The target is RelE, the toxin of a bacterial toxin-antitoxin pair, or addiction module. The sequence used here may represent a single domain of the protein.

Target sequence: MWTLKLSPSAEKFYESLTGKHKNQMAHGFDRLVQNPYIGKMLKGDLRGYWSYRVGVYRIIYVIRQTEIIVEVLRIQHRKEVYEKFRR

The binding site is made mostly of loops, with contributions from helix and strand. Against it lies a helical minibinder of 69 residues.

Starting design: HLSKAERAATRQEIKKLIGTVKSLGSKIISILADPERGNSEEGKKKVAKYMRAIAERVARVNELRALLQ

Here is the predicted structure of the unmutated complex.
């Protein structure tokens, strides 16, 4: 099982979730720490980043292989991810 | 409890396992970076094989780290 690390912004976003969405996100984290390669590898200007869909949200993360760490950089609404990654 | 020599050997084994995780991870990334390979059945089978091999080594690293306390 990989170690999960949340960025300050990702942690704040997760803490703001409640009910079903928070439970879904927690299960998403569990799946990523079992195997972080289940996500989608991003391309272009986002090369080196990964994305994993959890309901209406996406987890943006990096895989730190040497430390066996999954570092979650952002959690955001799925549509917001598309807008921010157009650049 | 592990002796000093046993702890050093354990840390060395962890380092070797992590090196293998990096190598397998690089192979997965190489396949996924090429859409022709990443979308092929052969590529998908290799990725799944490498993912399982990584999971085994990560589990072993966790066991060894627990011994170091």
């Amino acid at each position: 099982m990989w170690t999960l690390k949340l960025s300050p912004s990702a942690e704040k976003f997760y803490e703001s979730l409640t009910g079903k969405h928070k439970n879904q996100m927690a299960h998403g984290f569990d799946r990523l720490v079992q195997n972080p390669y289940i996500g989608k590898m991003l391309k272009g200007d986002l090369r080196g980043y990964w994305s994993y869909r959890v309901g209406v949200y996406r987890i943006i993360y990096v895989i730190r292989q040497t430390e066996i760490i999954v570092e979650v950089l952002r959690i955001q609404h799925r549509k917001e991810v598309y807008e921010k990654f157009r650049r | 409890h592990l002796s000093k020599a046993e702890r050093a050997a354990t840390r060395q084994e962890i380092k070797k396992l992590i090196g293998t995780v990096k190598s397998l991870g690089s192979k997965i990334i190489s396949i996924l970076a090429d859409p022709e390979r990443g979308n092929s059945e052969e590529g998908k089978k290799k990725v799944a094989k490498y993912m399982r091999a990584i999971a085994e080594r990560v589990a072993r690293v966790n066991e060894l780290r627990a011994l170091l306390q």

The binder meets the site with helices 1 and 3. Along helix 1, I18, V21, K22 and I28 rest against target T66, W2, Q65 and Y37 respectively, while I29 and L32 cover target M41. Along helix 3, M51 and I54 contact target Y37, V58 and V61 contact target I68, and N62 hydrogen-bonds to the backbone of target M1.

All structures and outcomes here are computed predictions, with no affinity measurements behind them. Each round mutates the best design so far and is judged against it, and mutations are carried forward only if the modelled interface improves.

## Round 1: I29R

I29, on helix 1, lies against target M41, and I29R replaces it with a long, positively charged side chain. The modelled interface deteriorates. R29 still meets M41 and adds a hydrogen bond to target Q65, but binder V21 loses its contact with target W2. The new bond may not repay the lost packing.

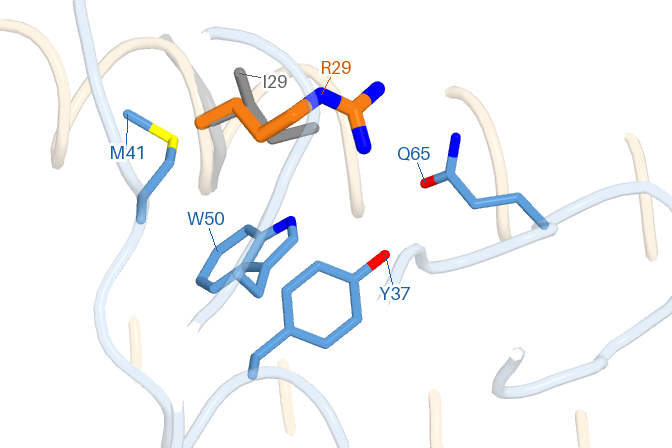
The I29R mutation, with the old side chain in gray, the new one in orange, and target Y37, M41, W50 and Q65 in blue. In every panel, a dashed line is a polar contact in that particular model; the text goes by what most predictions agree on, which may be fewer bonds.

## Round 2: I18F/I54T

I18F enlarges a helix 1 residue that contacts target T66, while I54T shrinks a helix 3 residue that contacts target Y37. The modelled interface is about as good as before, and the starting design is retained. F18 now rests on target I68, and T54 only grazes target W2. A gain may offset a loss, or neither change may matter much.

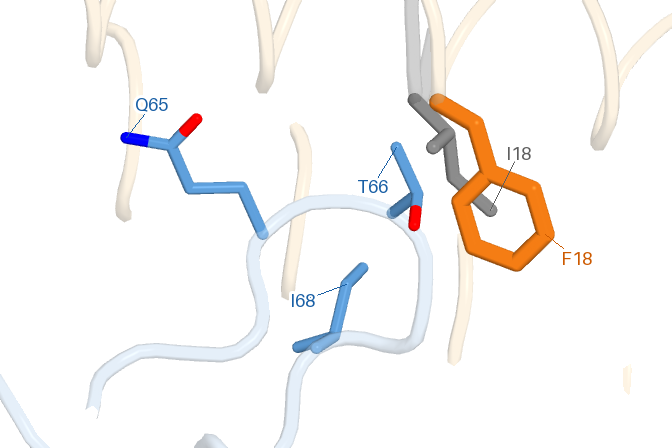
I18F beside target Q65, T66 and I68.

## Round 3: L32V/R65L

L32, on helix 1, sits against target M41 and W50, and R65, on helix 3, just brushes target E67. With L32V/R65L, the modelled interface deteriorates sharply, and the binder can no longer be placed reliably. Valine may be too short to span M41 and W50, but the effect cannot be separated from the loss of the arginine.

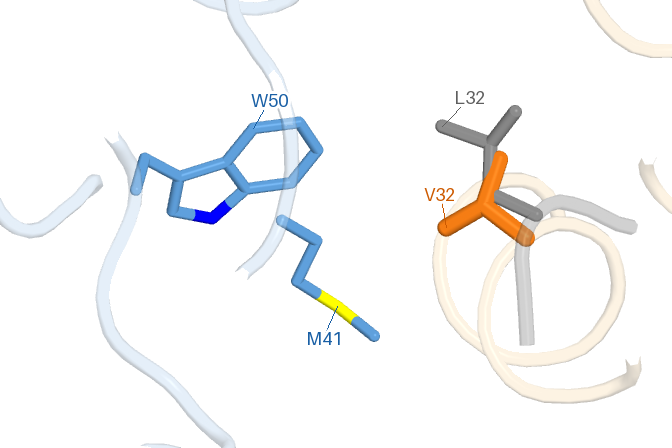
L32V with target M41 and W50.

## Round 4: I28Q

I28Q puts a polar amide on helix 1 where isoleucine lies against target Y37. The result is a large deterioration of the modelled interface, with no dependable bound arrangement. The tyrosine ring probably needs a nonpolar neighbour here, since covering an amide is costly unless it finds hydrogen-bonding partners.

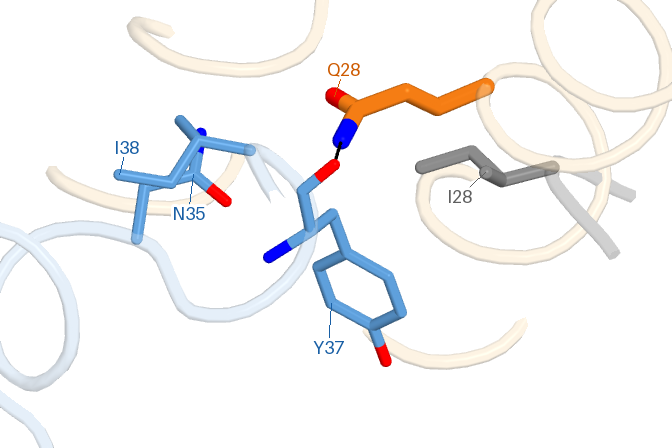
I28Q near target N35, Y37 and I38.

## Round 5: A33M/R65K

A33M/R65K alters two marginal contacts, those of helix 1 A33 with target M41 and K43 and of helix 3 R65 with target E67. Here the modelled interface deteriorates. M33 settles against M41, while K65 makes no lasting contact with the target. Either mutation could be responsible, and added packing evidently does not guarantee a better prediction.

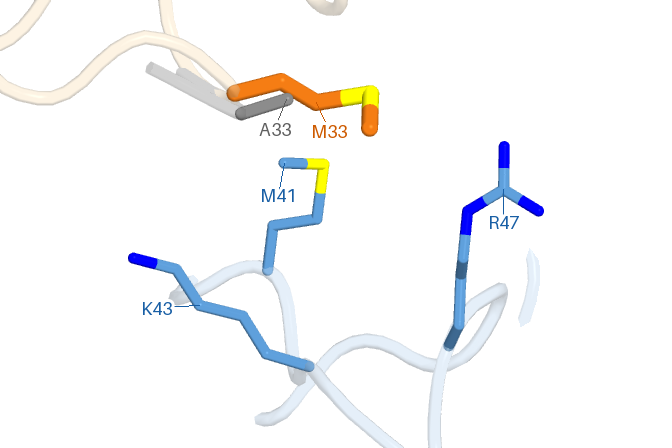
A33M alongside target M41, K43 and R47.

## Round 6: K22R/V58I

K22, on helix 1, leans on target Q65, and V58, on helix 3, nestles among target M1, W2 and I68. K22R/V58I preserves the chemical class of each. The modelled interface deteriorates severely, leaving the binder's position uncertain. The space around V58 may not admit an extra carbon, although the bulkier tip of R22 could also be at fault.

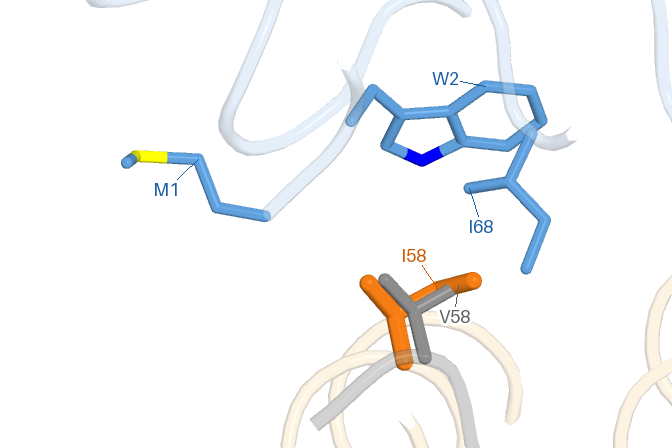
V58I among target M1, W2 and I68.

## Round 7: R65H

R65H changes only the helix 3 arginine that lightly touches target E67. A steep deterioration of the modelled interface follows, and no reliable complex emerges. So faint a contact does not explain so large an effect. One possibility is that arginine offers a longer-range attraction to E67 that the shorter, mostly neutral histidine cannot.

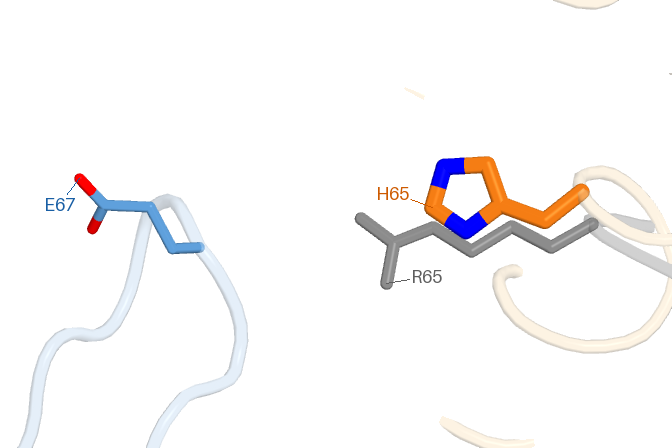
R65H next to target E67.

## Round 8: K22H/V58A

K22H/V58A replaces the lysine against target Q65 with a ring and trims the valine against target M1, W2 and I68 to a methyl group. The modelled interface deteriorates greatly, with no well-defined placement of the binder. Alanine would be expected to leave a gap in this nonpolar patch, though the change at position 22 may contribute.

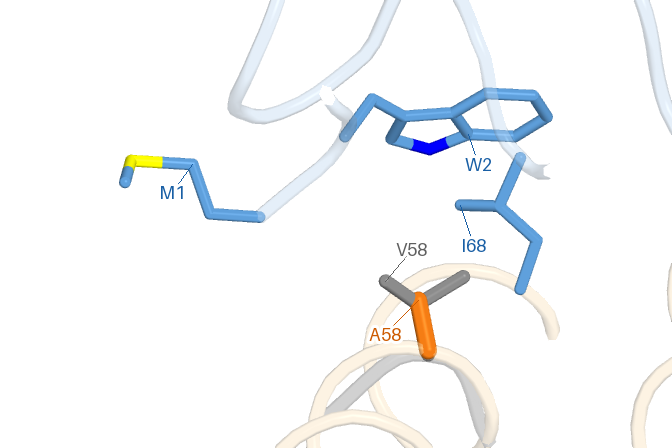
V58A, with the variant laid onto the earlier design's pose, near target M1, W2 and I68.

## Round 9: M51R

M51, on helix 3, lies across target N35 and Y37. M51R keeps a long, flexible side chain but gives it a positive charge. The modelled interface deteriorates markedly, and the prediction settles on no trustworthy arrangement. A plausible cause is the cost of stripping water from a charged group where neutral methionine sat.

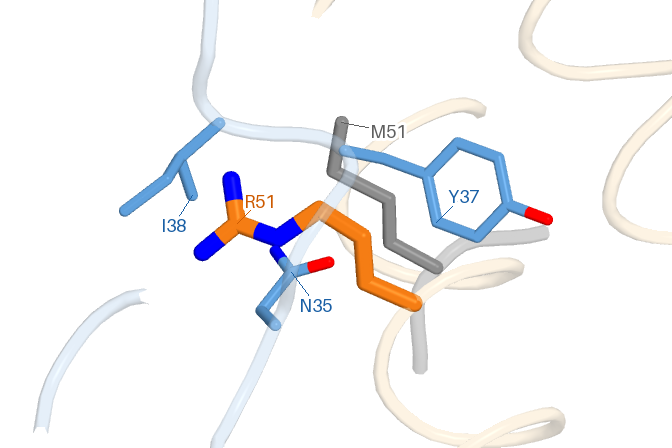
M51R with target N35, Y37 and I38.

## Round 10: N62R

N62R replaces the helix 3 asparagine that hydrogen-bonds to the backbone of target M1. The modelled interface deteriorates. R62 rests against M1, but the hydrogen bond is gone. Such bonds depend on distance and angle, and the short amide seems to supply a geometry that arginine does not.

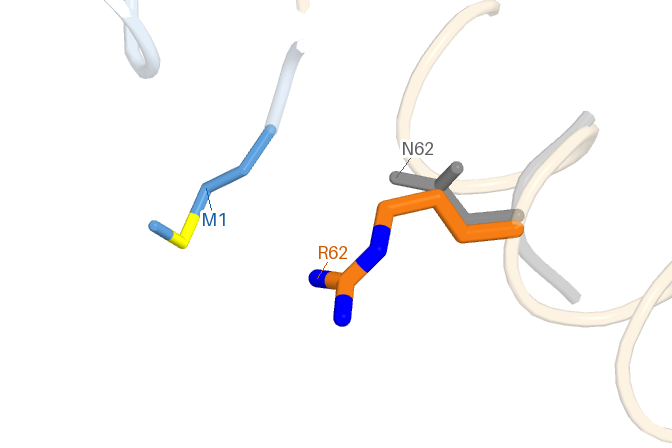
N62R beside target M1.

## Round 11: V58S

V58S places a small hydroxyl side chain where valine meets target M1, W2 and I68. This causes a large deterioration of the modelled interface, and the binder has no dependable position. With K22 untouched, the effect belongs to position 58. Serine probably both underfills the space and brings a polar group into nonpolar surroundings.

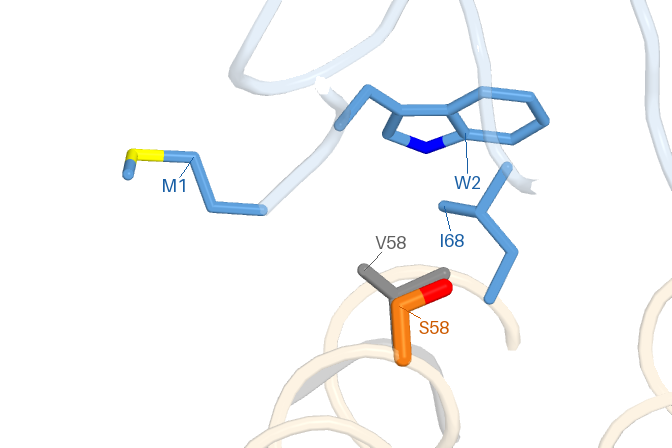
V58S amid target M1, W2 and I68.

## Round 12: G25Q/M51H

G25, on helix 1, only skims target Y37 and Q65, while M51 contacts target N35 and Y37. Under G25Q/M51H, the modelled interface deteriorates drastically, and the bound geometry becomes uncertain. Glutamine may crowd a close approach that glycine permits, or histidine may be a poor substitute for methionine. The pair does not distinguish these explanations.

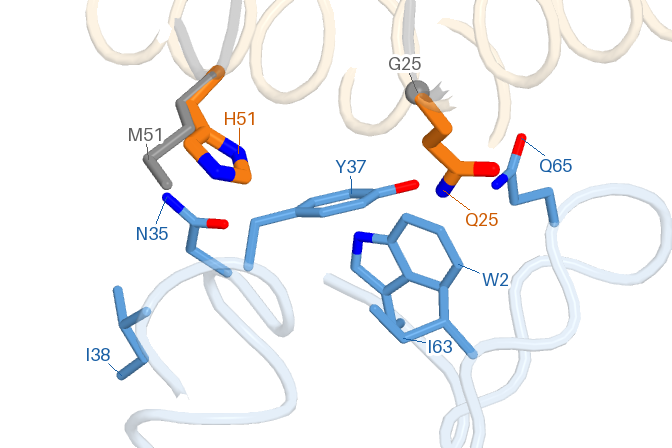
M51H and G25Q, with the variant laid onto the earlier design's pose, near target W2, N35, Y37 and Q65.

## Round 13: L32M

L32M exchanges the branched leucine against target M41 and W50 for a longer, unbranched side chain. The modelled interface improves, and this becomes the best design so far. M32 contacts the same target residues, so the gain likely comes from fit, with flexible methionine adapting better to the neighbouring methionine and indole ring.

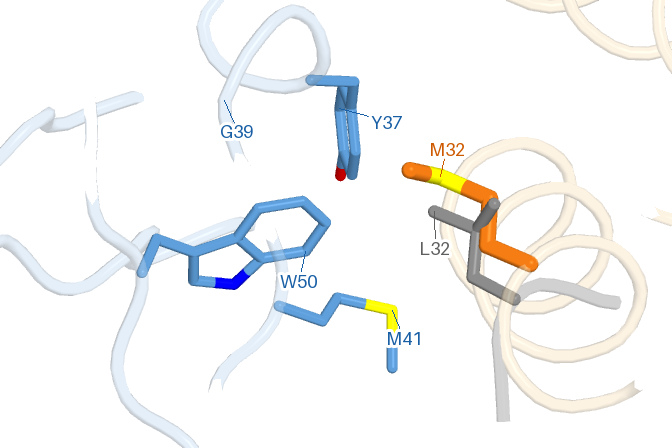
L32M with target Y37, G39, M41 and W50.

## Round 14: M51R

M51R is now made in the design carrying L32M, again replacing the methionine against target N35 and Y37. The modelled interface deteriorates sharply. This time the binder can be placed, and R51 lies against both residues. Keeping the same neighbours is thus not enough, which supports the inference that a positive charge is poorly accommodated here.

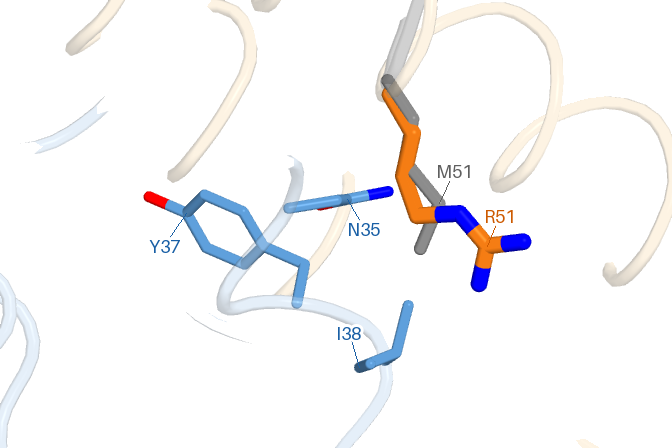
M51R near target N35, Y37 and I38.

## Round 15: I29E

In the best design so far, I29 contacts both M41 and W50 of the target. I29E introduces a negative charge there. The modelled interface improves, and the mutation is carried forward with L32M. E29 keeps both contacts, presumably through its methylene groups. Its charge may suit a target loop bearing K43 better than arginine's did in round 1, but no salt bridge appears, and the contacts alone do not explain the gain.

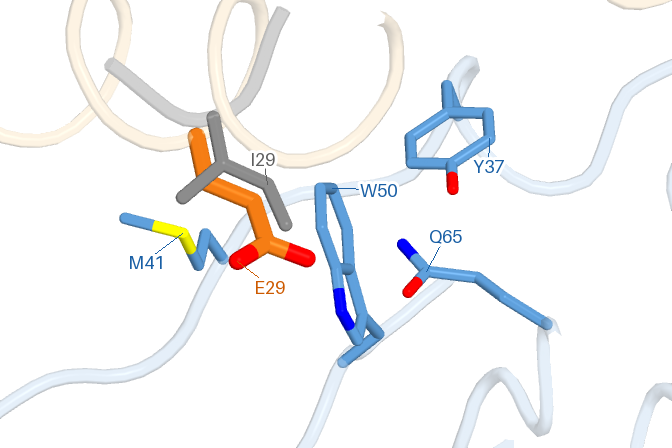
I29E alongside target Y37, M41, W50 and Q65.

## Round 16: A33F

A33F puts an aromatic ring where alanine scarcely reaches target M41 and K43. The modelled interface deteriorates, so alanine stays. F33 lies against M41, much as M33 did in round 5. Because this mutation is made alone, it suggests more directly that bulk at position 33 is unhelpful, perhaps by disturbing how neighbouring binder residues meet M41.

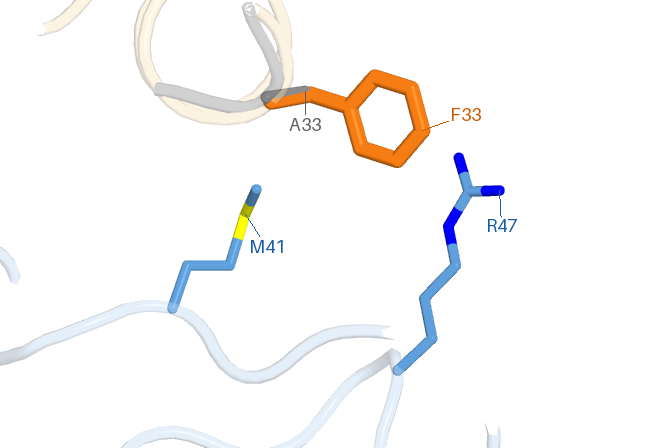
A33F beside target M41 and R47.

## Round 17: S26D/M51Y

S26, on helix 1, has no persistent target contact, and M51 rests on target N35 and Y37. With S26D/M51Y the modelled interface improves, and both mutations join the best design so far.

Y51 lies along target Q34, N35, P36 and Y37, and hydrogen-bonds to target W2 and the backbone of Q34. D26 only grazes target Q65. Elsewhere, binder E29 gains a hydrogen bond to Q65, the backbone of binder A33 gains one to target K43, and M32 gains packing against target M41. Binder V21 and I54 lose their contacts with target W2 and Y37, respectively. Tyrosine plausibly suits this spot because it combines a broad, uncharged ring with a hydroxyl that reaches polar partners. Neither mutation is tested alone, however, so the credit belongs to the pair.

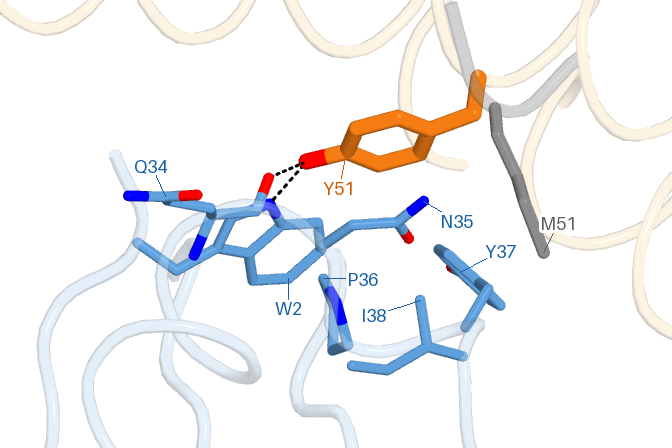
M51Y among target W2, Q34, N35, P36, Y37 and I38.

## Round 18: E29V

E29 now contacts target M41 and W50 and hydrogen-bonds to target Q65. E29V substitutes a short, nonpolar side chain. The modelled interface holds roughly level, and glutamate is retained. V29 still meets M41, while binder D26 takes over hydrogen bonding to Q65. Packing between binder M32 and M41 is lost, as is the bond from binder A33 to target K43. D26 may compensate for the missing carboxylate, making glutamate less important than it was in round 15.

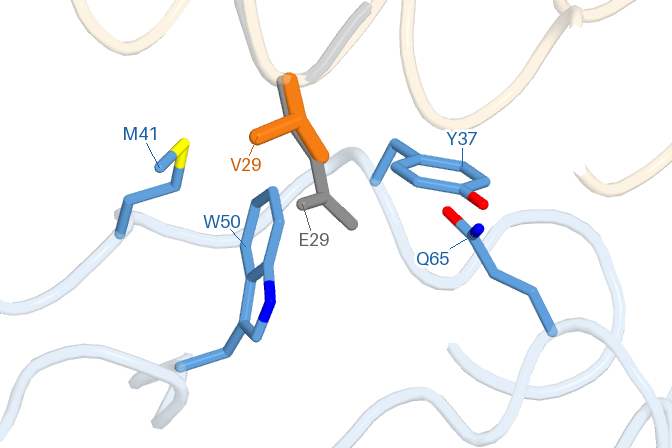
E29V with target Y37, M41, W50 and Q65.

## What the target wants from a binder

The best design overall is that of round 17, which carries S26D/I29E/L32M/M51Y. Its modelled interface is greatly improved over the start and is predicted with confidence.

Final design: HLSKAERAATRQEIKKLIGTVKSLGDKIESIMADPERGNSEEGKKKVAKYYRAIAERVARVNELRALLQ

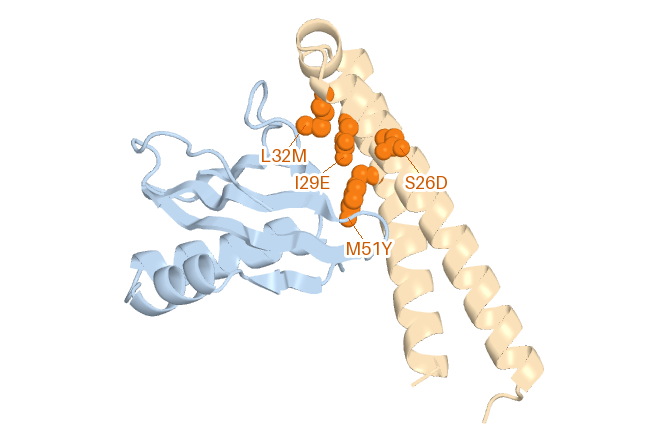
The final complex, with the target in pale blue, the binder in pale orange, and the side chains that differ from the start as orange spheres.

On helix 1, the predictions favor nonpolar cover for target Y37, M41 and W50, with isoleucine at binder position 28 and flexible methionine at 32. Position 29 does well with glutamate, which combines packing with a hydrogen bond to target Q65, although valine serves about equally once D26 is present. Position 33 is best left small, with its backbone bonding to target K43. I18 contacts target T66 but appears more tolerant, at least when changed together with I54.

On helix 3, they favor tyrosine at 51, introduced together with D26, to span target Q34 through Y37 and reach W2. Valine at 58 supplies compact nonpolar packing against target M1 and I68, with the untested V61 also meeting I68. Asparagine at 62 bonds to the target backbone, and arginine at 65 is worth keeping despite its faint contact.

The predictions disfavor polar replacements such as glutamine at 28 and serine at 58, arginine at 29, 51 or 62, bulk at 33, and histidine at 65. Changes to K22 and G25 fare badly too, but are tested only in pairs. Throughout, an added contact is a poor guide by itself, and the size, shape and polarity of the side chain making it appear to matter more.